Designing a minibinder against a BON domain protein

The target is a BON domain protein from Planctomycetia, possibly one domain of a longer chain: MLLEASPAATAVAKNEAARAAIDETLVARIERIVRCRTGGRIRDLRVDVSEKRVVISGQTTTYYAKQLVTHAALDEIRDRALTNAIEVQ

The starting binder has 92 residues: MSLDELVDELYKAVDKVSDEENKSDVERLRRVAAKFLREAEEEGPPPSPTRVAIGLVQLLKSEFEEFREVLDEFMRFLERELERERRRERRS

Co-folded model of the target and the binder:
């Protein structure tokens, strides 16, 4: 059984779907460019996107590779803060 | 400015906010900076000294939240230096 949604509830659901699609695209772009720029030096790379923040985590052996992650990710982020949570072992 | 001069200026800025409570963090910051700089040199021909320093400050902001204000201010200085370099490149 399908319940008829109010116009306001339908608009909210549509906005959330559009935002989720943008977030999925952003995650994929960041993952791709980070892997490319770091030459695969980041183990267990994970990108988590929220409304206000992008958090990137993983492990590497150099601070230089960690900074490459920051540089690459900042090119892709518009309206969100970046937290680089890569662990340098 | 040379990379050594930029790094010296960064260390001076951090030292100005140093105290007994953060002294060990300042020492760790210097060790992280030194490691990054060695790694950057090993990666081949660097970009300009200012671009290397910008990368260093971005890294230090991610490693040391307690120094965010001084690092943000130093970043603004570096951005001005980068713009000066871009203007000189266009003129030559």
């Amino acid at each position: 059984m399908l319940l008829e949604a109010s116009p306001a509830a339908t608009a909210v659901a549509k906005n959330e779907a559009a935002r989720a699609a943008i977030d999925e695209t952003l995650v994929a772009r960041i993952e791709r460019i980070v892997r490319c720029r770091t030459g695969g030096r980041i183990r267990d790379l994970r990108v988590d996107v929220s409304e206000k923040r992008v958090v990137i985590s993983g492990q590497t052996t150099t601070y230089y590779a960690k900074q490459l992650v920051t540089h690459a990710a900042l090119d892709e982020i518009r309206d969100r803060a970046l937290t680089n949570a890569i662990e340098v072992q | 400015m040379s990379l050594d001069e930029l790094v010296d200026e960064l260390y001076k800025a951090v030292d100005k906010v140093s105290d007994e409570e953060n002294k060990s963090d300042v020492e760790r910051l210097r060790r992280v900076a030194a490691k990054f700089l060695r790694e950057a040199e090993e990666e081949g021909p660097p970009p300009s000294p200012t671009r290397v320093a910008i990368g260093l400050v971005q890294l230090l902001k991610s490693e040391f939240e307690e120094f965010r204000e001084v690092l943000d201010e130093f970043m603004r200085f570096l951005e001005r230096e980068l713009e000066r370099e871009r203007r000189r490149e266009r003129r030559s």

The site centers on a helical stretch of the target bearing Y63, Y64, K66, Q67, T70, H71 and L74, bordered by loop residues R41, T61 and T62. The binder meets it with two helices. From helix 2, V32, K35, F36, E39 and A40 gather around the target's tyrosines, and E43 pairs with target R41. From helix 3, Q58 and L59 lie by target Q67, and E63 pairs with target K66.

All structures and outcomes here are computed, and none has been measured in a laboratory. Each round is compared with the working design, the best one so far.

1. G55S/M75Q/S92Q is predicted to improve binding. In helix 3, G55 only grazes target Q67, whereas serine hydrogen-bonds to it through both backbone and side chain, and also to target H71. Binder positions 75 and 92 make no lasting target contact before or after. Serine is thus the likeliest source of the gain, though the swaps are not tested separately. All three enter the working design.

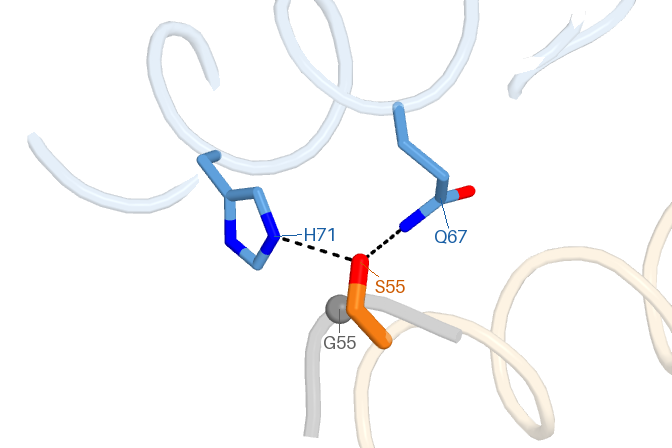
G55S beside target Q67 and H71, with the old side chain in gray, the new one in orange and target residues in blue. These views use one predicted model apiece and draw its polar contacts as dashes; a bond that most other predictions lack is treated as absent in the text.

2. Q58N is computed to be unfavorable. Glutamine at this helix 3 position hydrogen-bonds to target Q67, while asparagine, one methylene shorter, just brushes it. The backbone bond from binder L59 to Q67 also disappears, as does the packing of binder E63 on target Y63. The shorter amide probably lacks the reach, and Q58 stays.

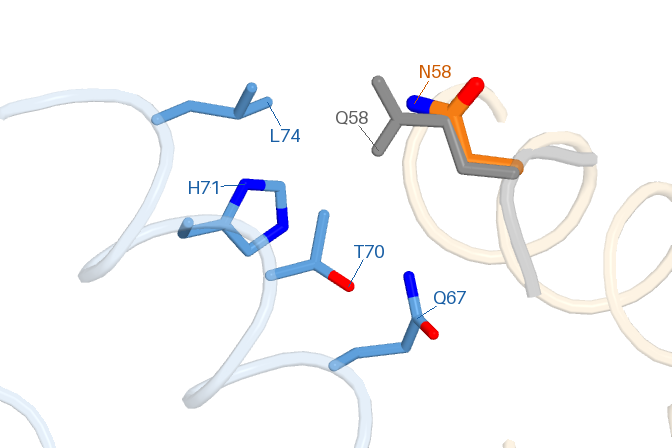
Q58N with target Q67, T70, H71 and L74.

3. With F36Y, the binder is more likely to bind, by the model. Both rings pack from helix 2 against target Y63, Y64 and Q67, and binder Q58 loses its hydrogen bond to Q67. A hydroxyl may suit these partly polar neighbors, but no new bond appears to explain the gain. Y36 is carried forward.

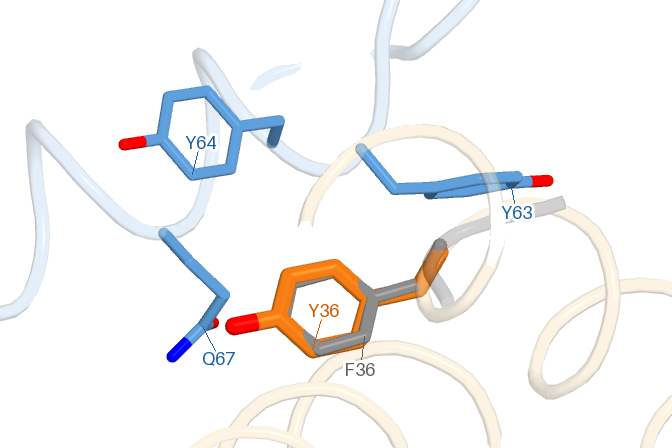
F36Y among target Y63, Y64 and Q67.

4. E39S is predicted to destabilize the complex severely. From helix 2, glutamate lies against target T62 and Y63 and hydrogen-bonds to the backbone of Y63 and Y64. A carboxylate is well suited to the free NH groups at the start of a helix, and serine is probably too short to replace it. The model cannot place the variant with confidence, and E39 is kept.

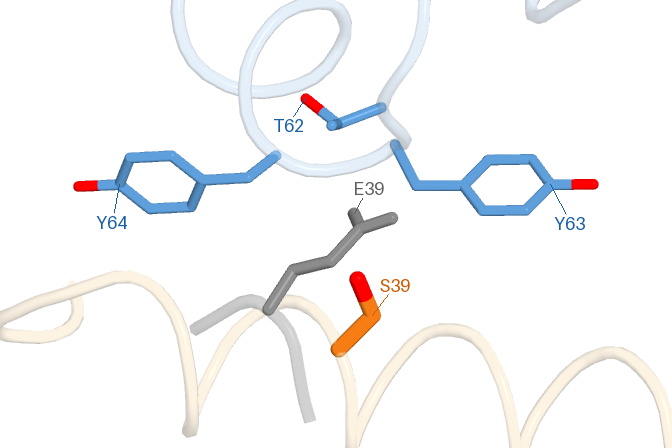
E39S with target T62, Y63 and Y64.

5. Y11F/Q58I/S62Q leaves predicted binding about the same. Position 11, in helix 1, has no stable contact with the target, and isoleucine at 58 skims the surface much as glutamine does. In helix 3, S62Q trades a hydrogen bond to target K66 for glancing contacts with K66, Q67, T70 and N84. Binder L59 and E63 also lose some packing. The swaps may be individually neutral or may offset one another, and none is adopted.

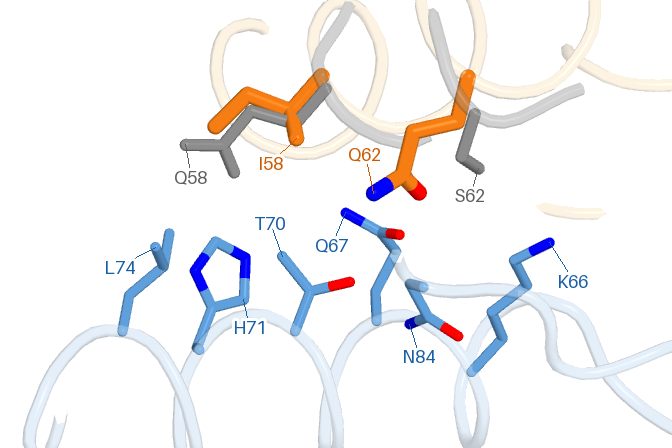
S62Q and Q58I with target K66, Q67, T70, H71, L74 and N84.

6. The model predicts that E63D weakens binding. Aspartate keeps the salt bridge from helix 3 to target K66 but no longer packs on target Y63. Nearby contacts shift: binder Q58 regains its bond to target Q67, while binder S55 loses one to Q67 and S62 loses its bond to K66. Charge alone seems insufficient, perhaps because the shorter acid forces its neighbors to adjust. Glutamate remains.

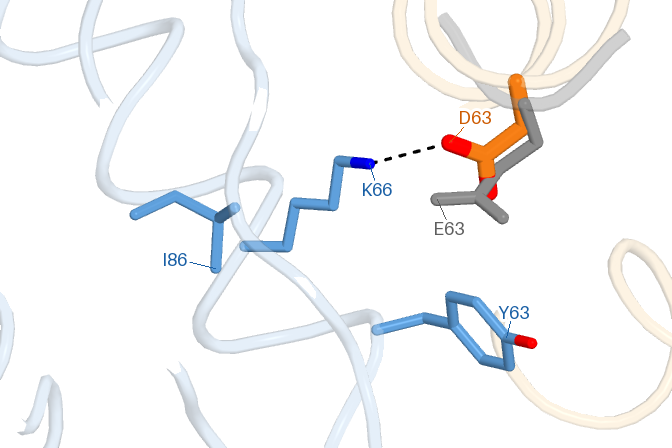
E63D with target Y63, K66 and I86.

7. E43R is computed to be strongly unfavorable. Both side chains pack from helix 2 on target Y64, but the salt bridge to target R41 gives way to two positive charges close together. Repulsion in place of attraction is the likely cause, and the swap is dropped.

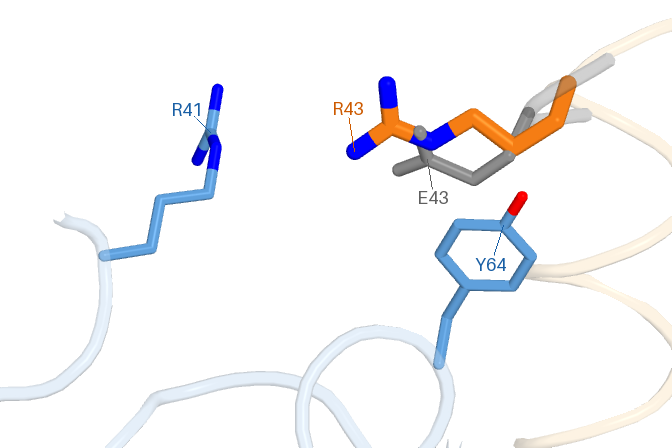
E43R near target R41 and Y64.

8. Y36S/S55K/E63D makes the binder far less likely to bind, by the model. No reliable pose emerges. The swaps remove the ring that meets target Y63, Y64 and Q67, put a long cation where serine bonds to Q67 and H71, and shorten the partner of K66. E63D is unfavorable alone in round 6, but the shares of this larger loss cannot be assigned. The working design is unchanged.

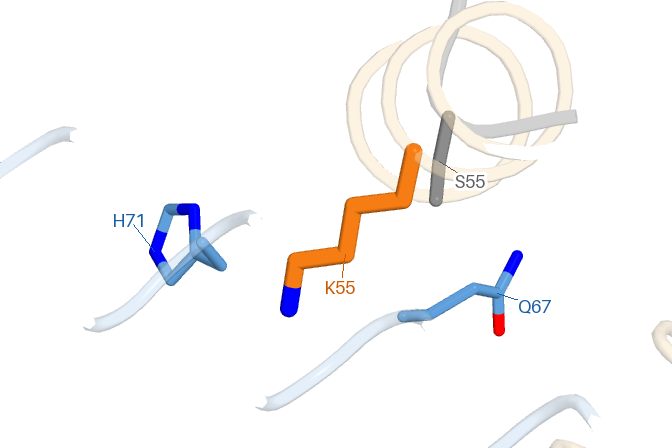
S55K with target Q67 and H71.

9. Y36F/S55D/Q58L is predicted to impair binding greatly. Phenylalanine keeps the same packing partners, though it undoes the gain of round 3. Aspartate at 55 still bonds to target H71 but merely packs on Q67. Leucine at 58 grazes only Q67, and binder L59 stops packing on that residue. A looser hold on Q67 may contribute, although no single swap can be blamed. All three are discarded.

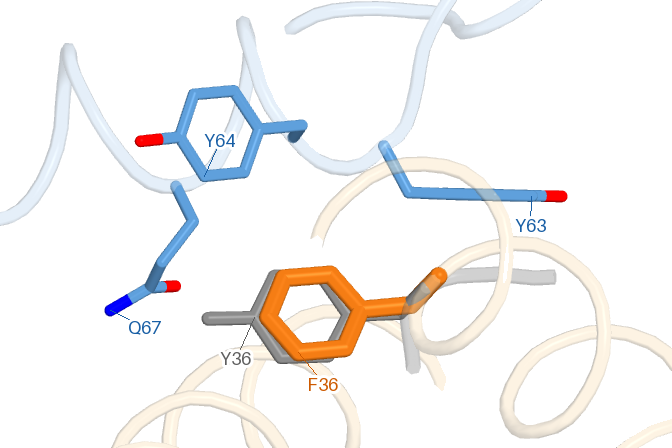
Y36F with target Y63, Y64 and Q67.

10. For E43R/L59V/S62F, the prediction is a sharply destabilized complex. The binder's position becomes uncertain. Valine shortens the leucine that packs on target Y63, K66 and Q67, and phenylalanine cannot make serine's hydrogen bond to K66. Since E43R alone causes a large loss in round 7, little can be concluded about the other two swaps. None is retained.

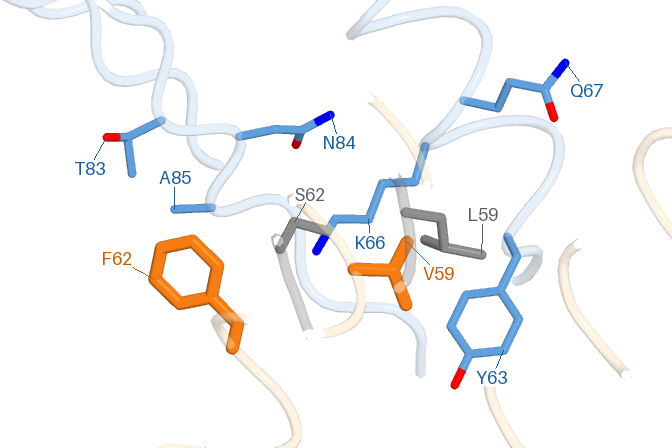
L59V and S62F with target Y63, K66, Q67, T83, N84 and A85.

11. Q58N, now tried with Y36 present, is again predicted to weaken binding. Here glutamine has no hydrogen bond to lose and only brushes target Q67, T70, H71 and L74. Asparagine brushes just Q67 and T70. This suggests that reach across the target's helix matters even without the bond. Q58 stays in place.

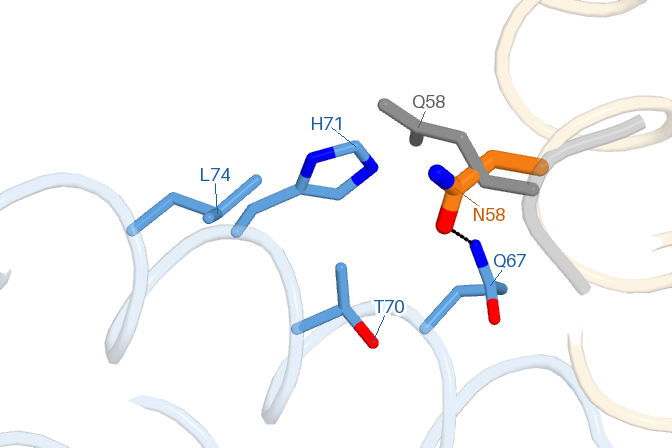
Q58N facing target Q67, T70, H71 and L74.

12. Q58W is predicted to strengthen binding. Tryptophan turns glancing contacts into real packing on target T70 and L74, and binder S55 now also packs on H71. The broad indole plausibly covers the threonine methyl and the leucine better than the smaller side chains tried here. The gain comes despite the loss of binder K35's hydrogen bond to the target T61 backbone and of binder E63's packing on target Y63. W58 joins the working design.

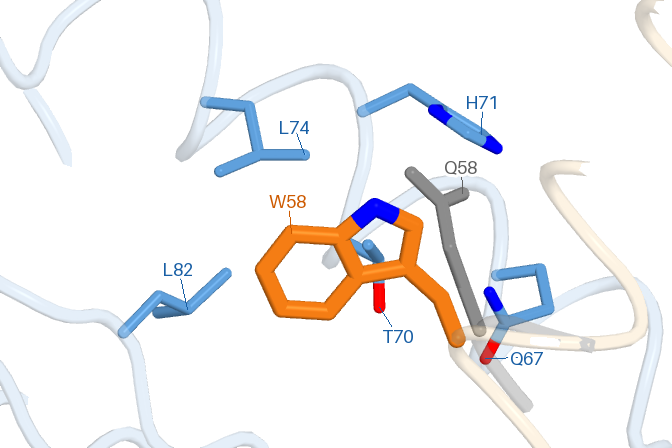
Q58W with target Q67, T70, H71, L74 and L82.

13. By the model, L59K is much less likely to bind. Leucine in helix 3 nestles against the ring of target Y63 and the side chains of K66 and Q67. Lysine would bring a positive charge into that packing, next to K66, which may be why no dependable pose is found. L59 is kept.

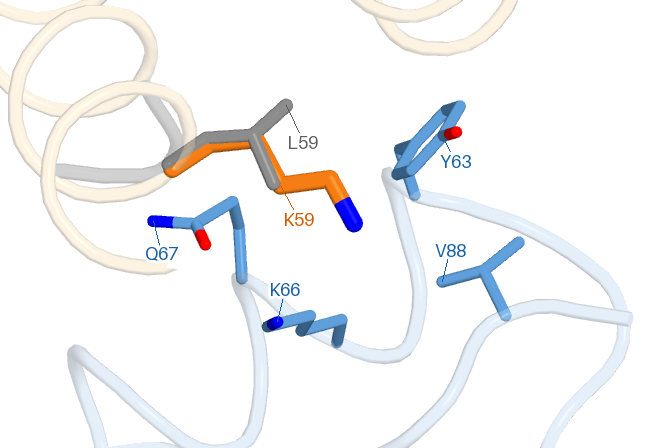
L59K laid onto the earlier design's pose, with target Y63, K66, Q67 and V88.

14. S55D on its own is predicted to impair binding. Aspartate preserves the hydrogen bond and packing with target H71, but the backbone bond from position 55 to Q67 gives way to simple packing. Binder L59 exchanges its packing on Q67 for a backbone bond, and binder E63 regains contact with target Y63. The larger side chain may change how helix 3 sits, and serine is retained.

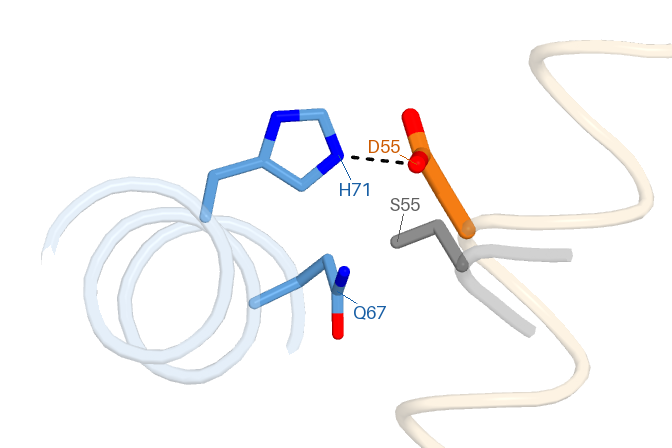
S55D with target Q67 and H71.

15. S55T is computed to be highly unfavorable. Like aspartate, threonine keeps the bond to target H71, packs on Q67 and H71, and loses the backbone bond to Q67, while binder E63 again reaches target Y63. Both results suggest little room beyond a serine, though the contacts do not explain why one extra methyl costs so much. The swap is set aside.

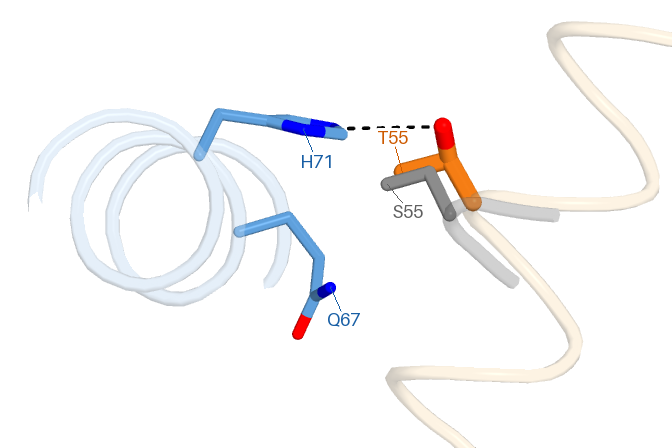
S55T with target Q67 and H71.

16. E39M/E43P/E63Y is predicted to weaken binding drastically. The model finds no convincing arrangement of the two chains. The swaps remove the acids that engage the target's Y63 and Y64 backbone, R41 and K66, and proline may also distort helix 2. Their separate costs are unknown, and all three glutamates stay.

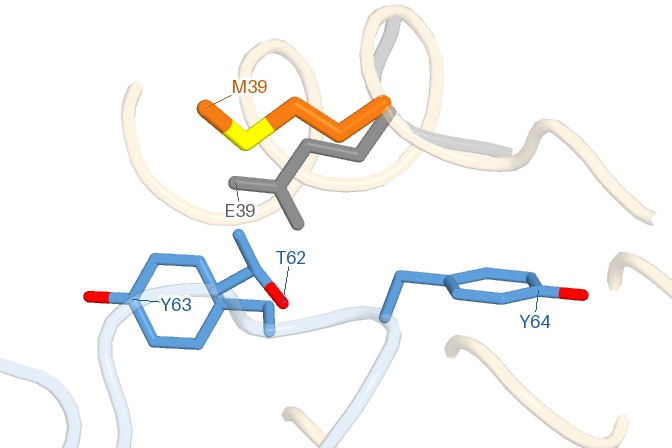
E39M laid onto the earlier design's pose, with target T62, Y63 and Y64.

17. L59M is predicted to destabilize the complex markedly. Methionine still packs on target Y63 and Q67 but loses K66, while binder E63 picks up contact with Y63. As methionine is uncharged, avoiding charge is apparently not enough here, and leucine's branched shape probably matters too. The working design keeps L59.

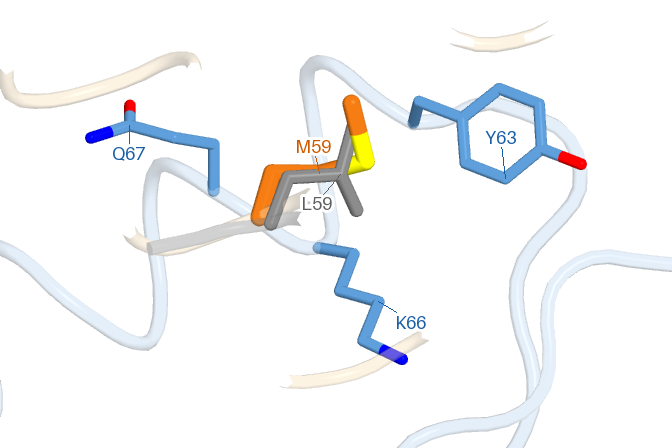
L59M with target Y63, K66 and Q67.

The best design overall is that of round 12, which carries F36Y/G55S/Q58W/M75Q/S92Q: MSLDELVDELYKAVDKVSDEENKSDVERLRRVAAKYLREAEEEGPPPSPTRVAISLVWLLKSEFEEFREVLDEFQRFLERELERERRRERRQ

Its interface is modelled with confidence, and it is predicted to be far more likely to bind than the starting design.

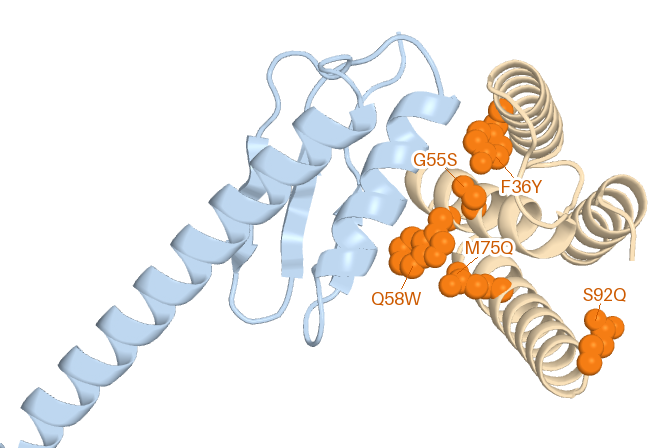
The whole final complex, with the target in pale blue, the binder in pale orange and the side chains that differ from the start as orange spheres.

Against this target, the predictions favor a binder that combines close packing with well-placed acids. On helix 2, V32 and K35 rest on target Y63, and tyrosine is preferred to phenylalanine at 36, against target Y63, Y64 and Q67. Glutamate at 39 holds the target backbone at Y63 and Y64, and glutamate at 43 pairs with target R41. On helix 3, the model favors a small serine at 55 for target Q67 and H71, a broad tryptophan at 58 over T70 and L74, and leucine at 59 against Y63, K66 and Q67. Target K66 is met by binder E63 and S62, though the need for that serine is not established.

The predictions argue against shortening the acids at binder positions 39 and 63, placing positive charge at 43 or 59, enlarging 55 and shrinking 58. Even conservative swaps call for caution, since threonine at 55 and methionine at 59 each bring a large computed loss.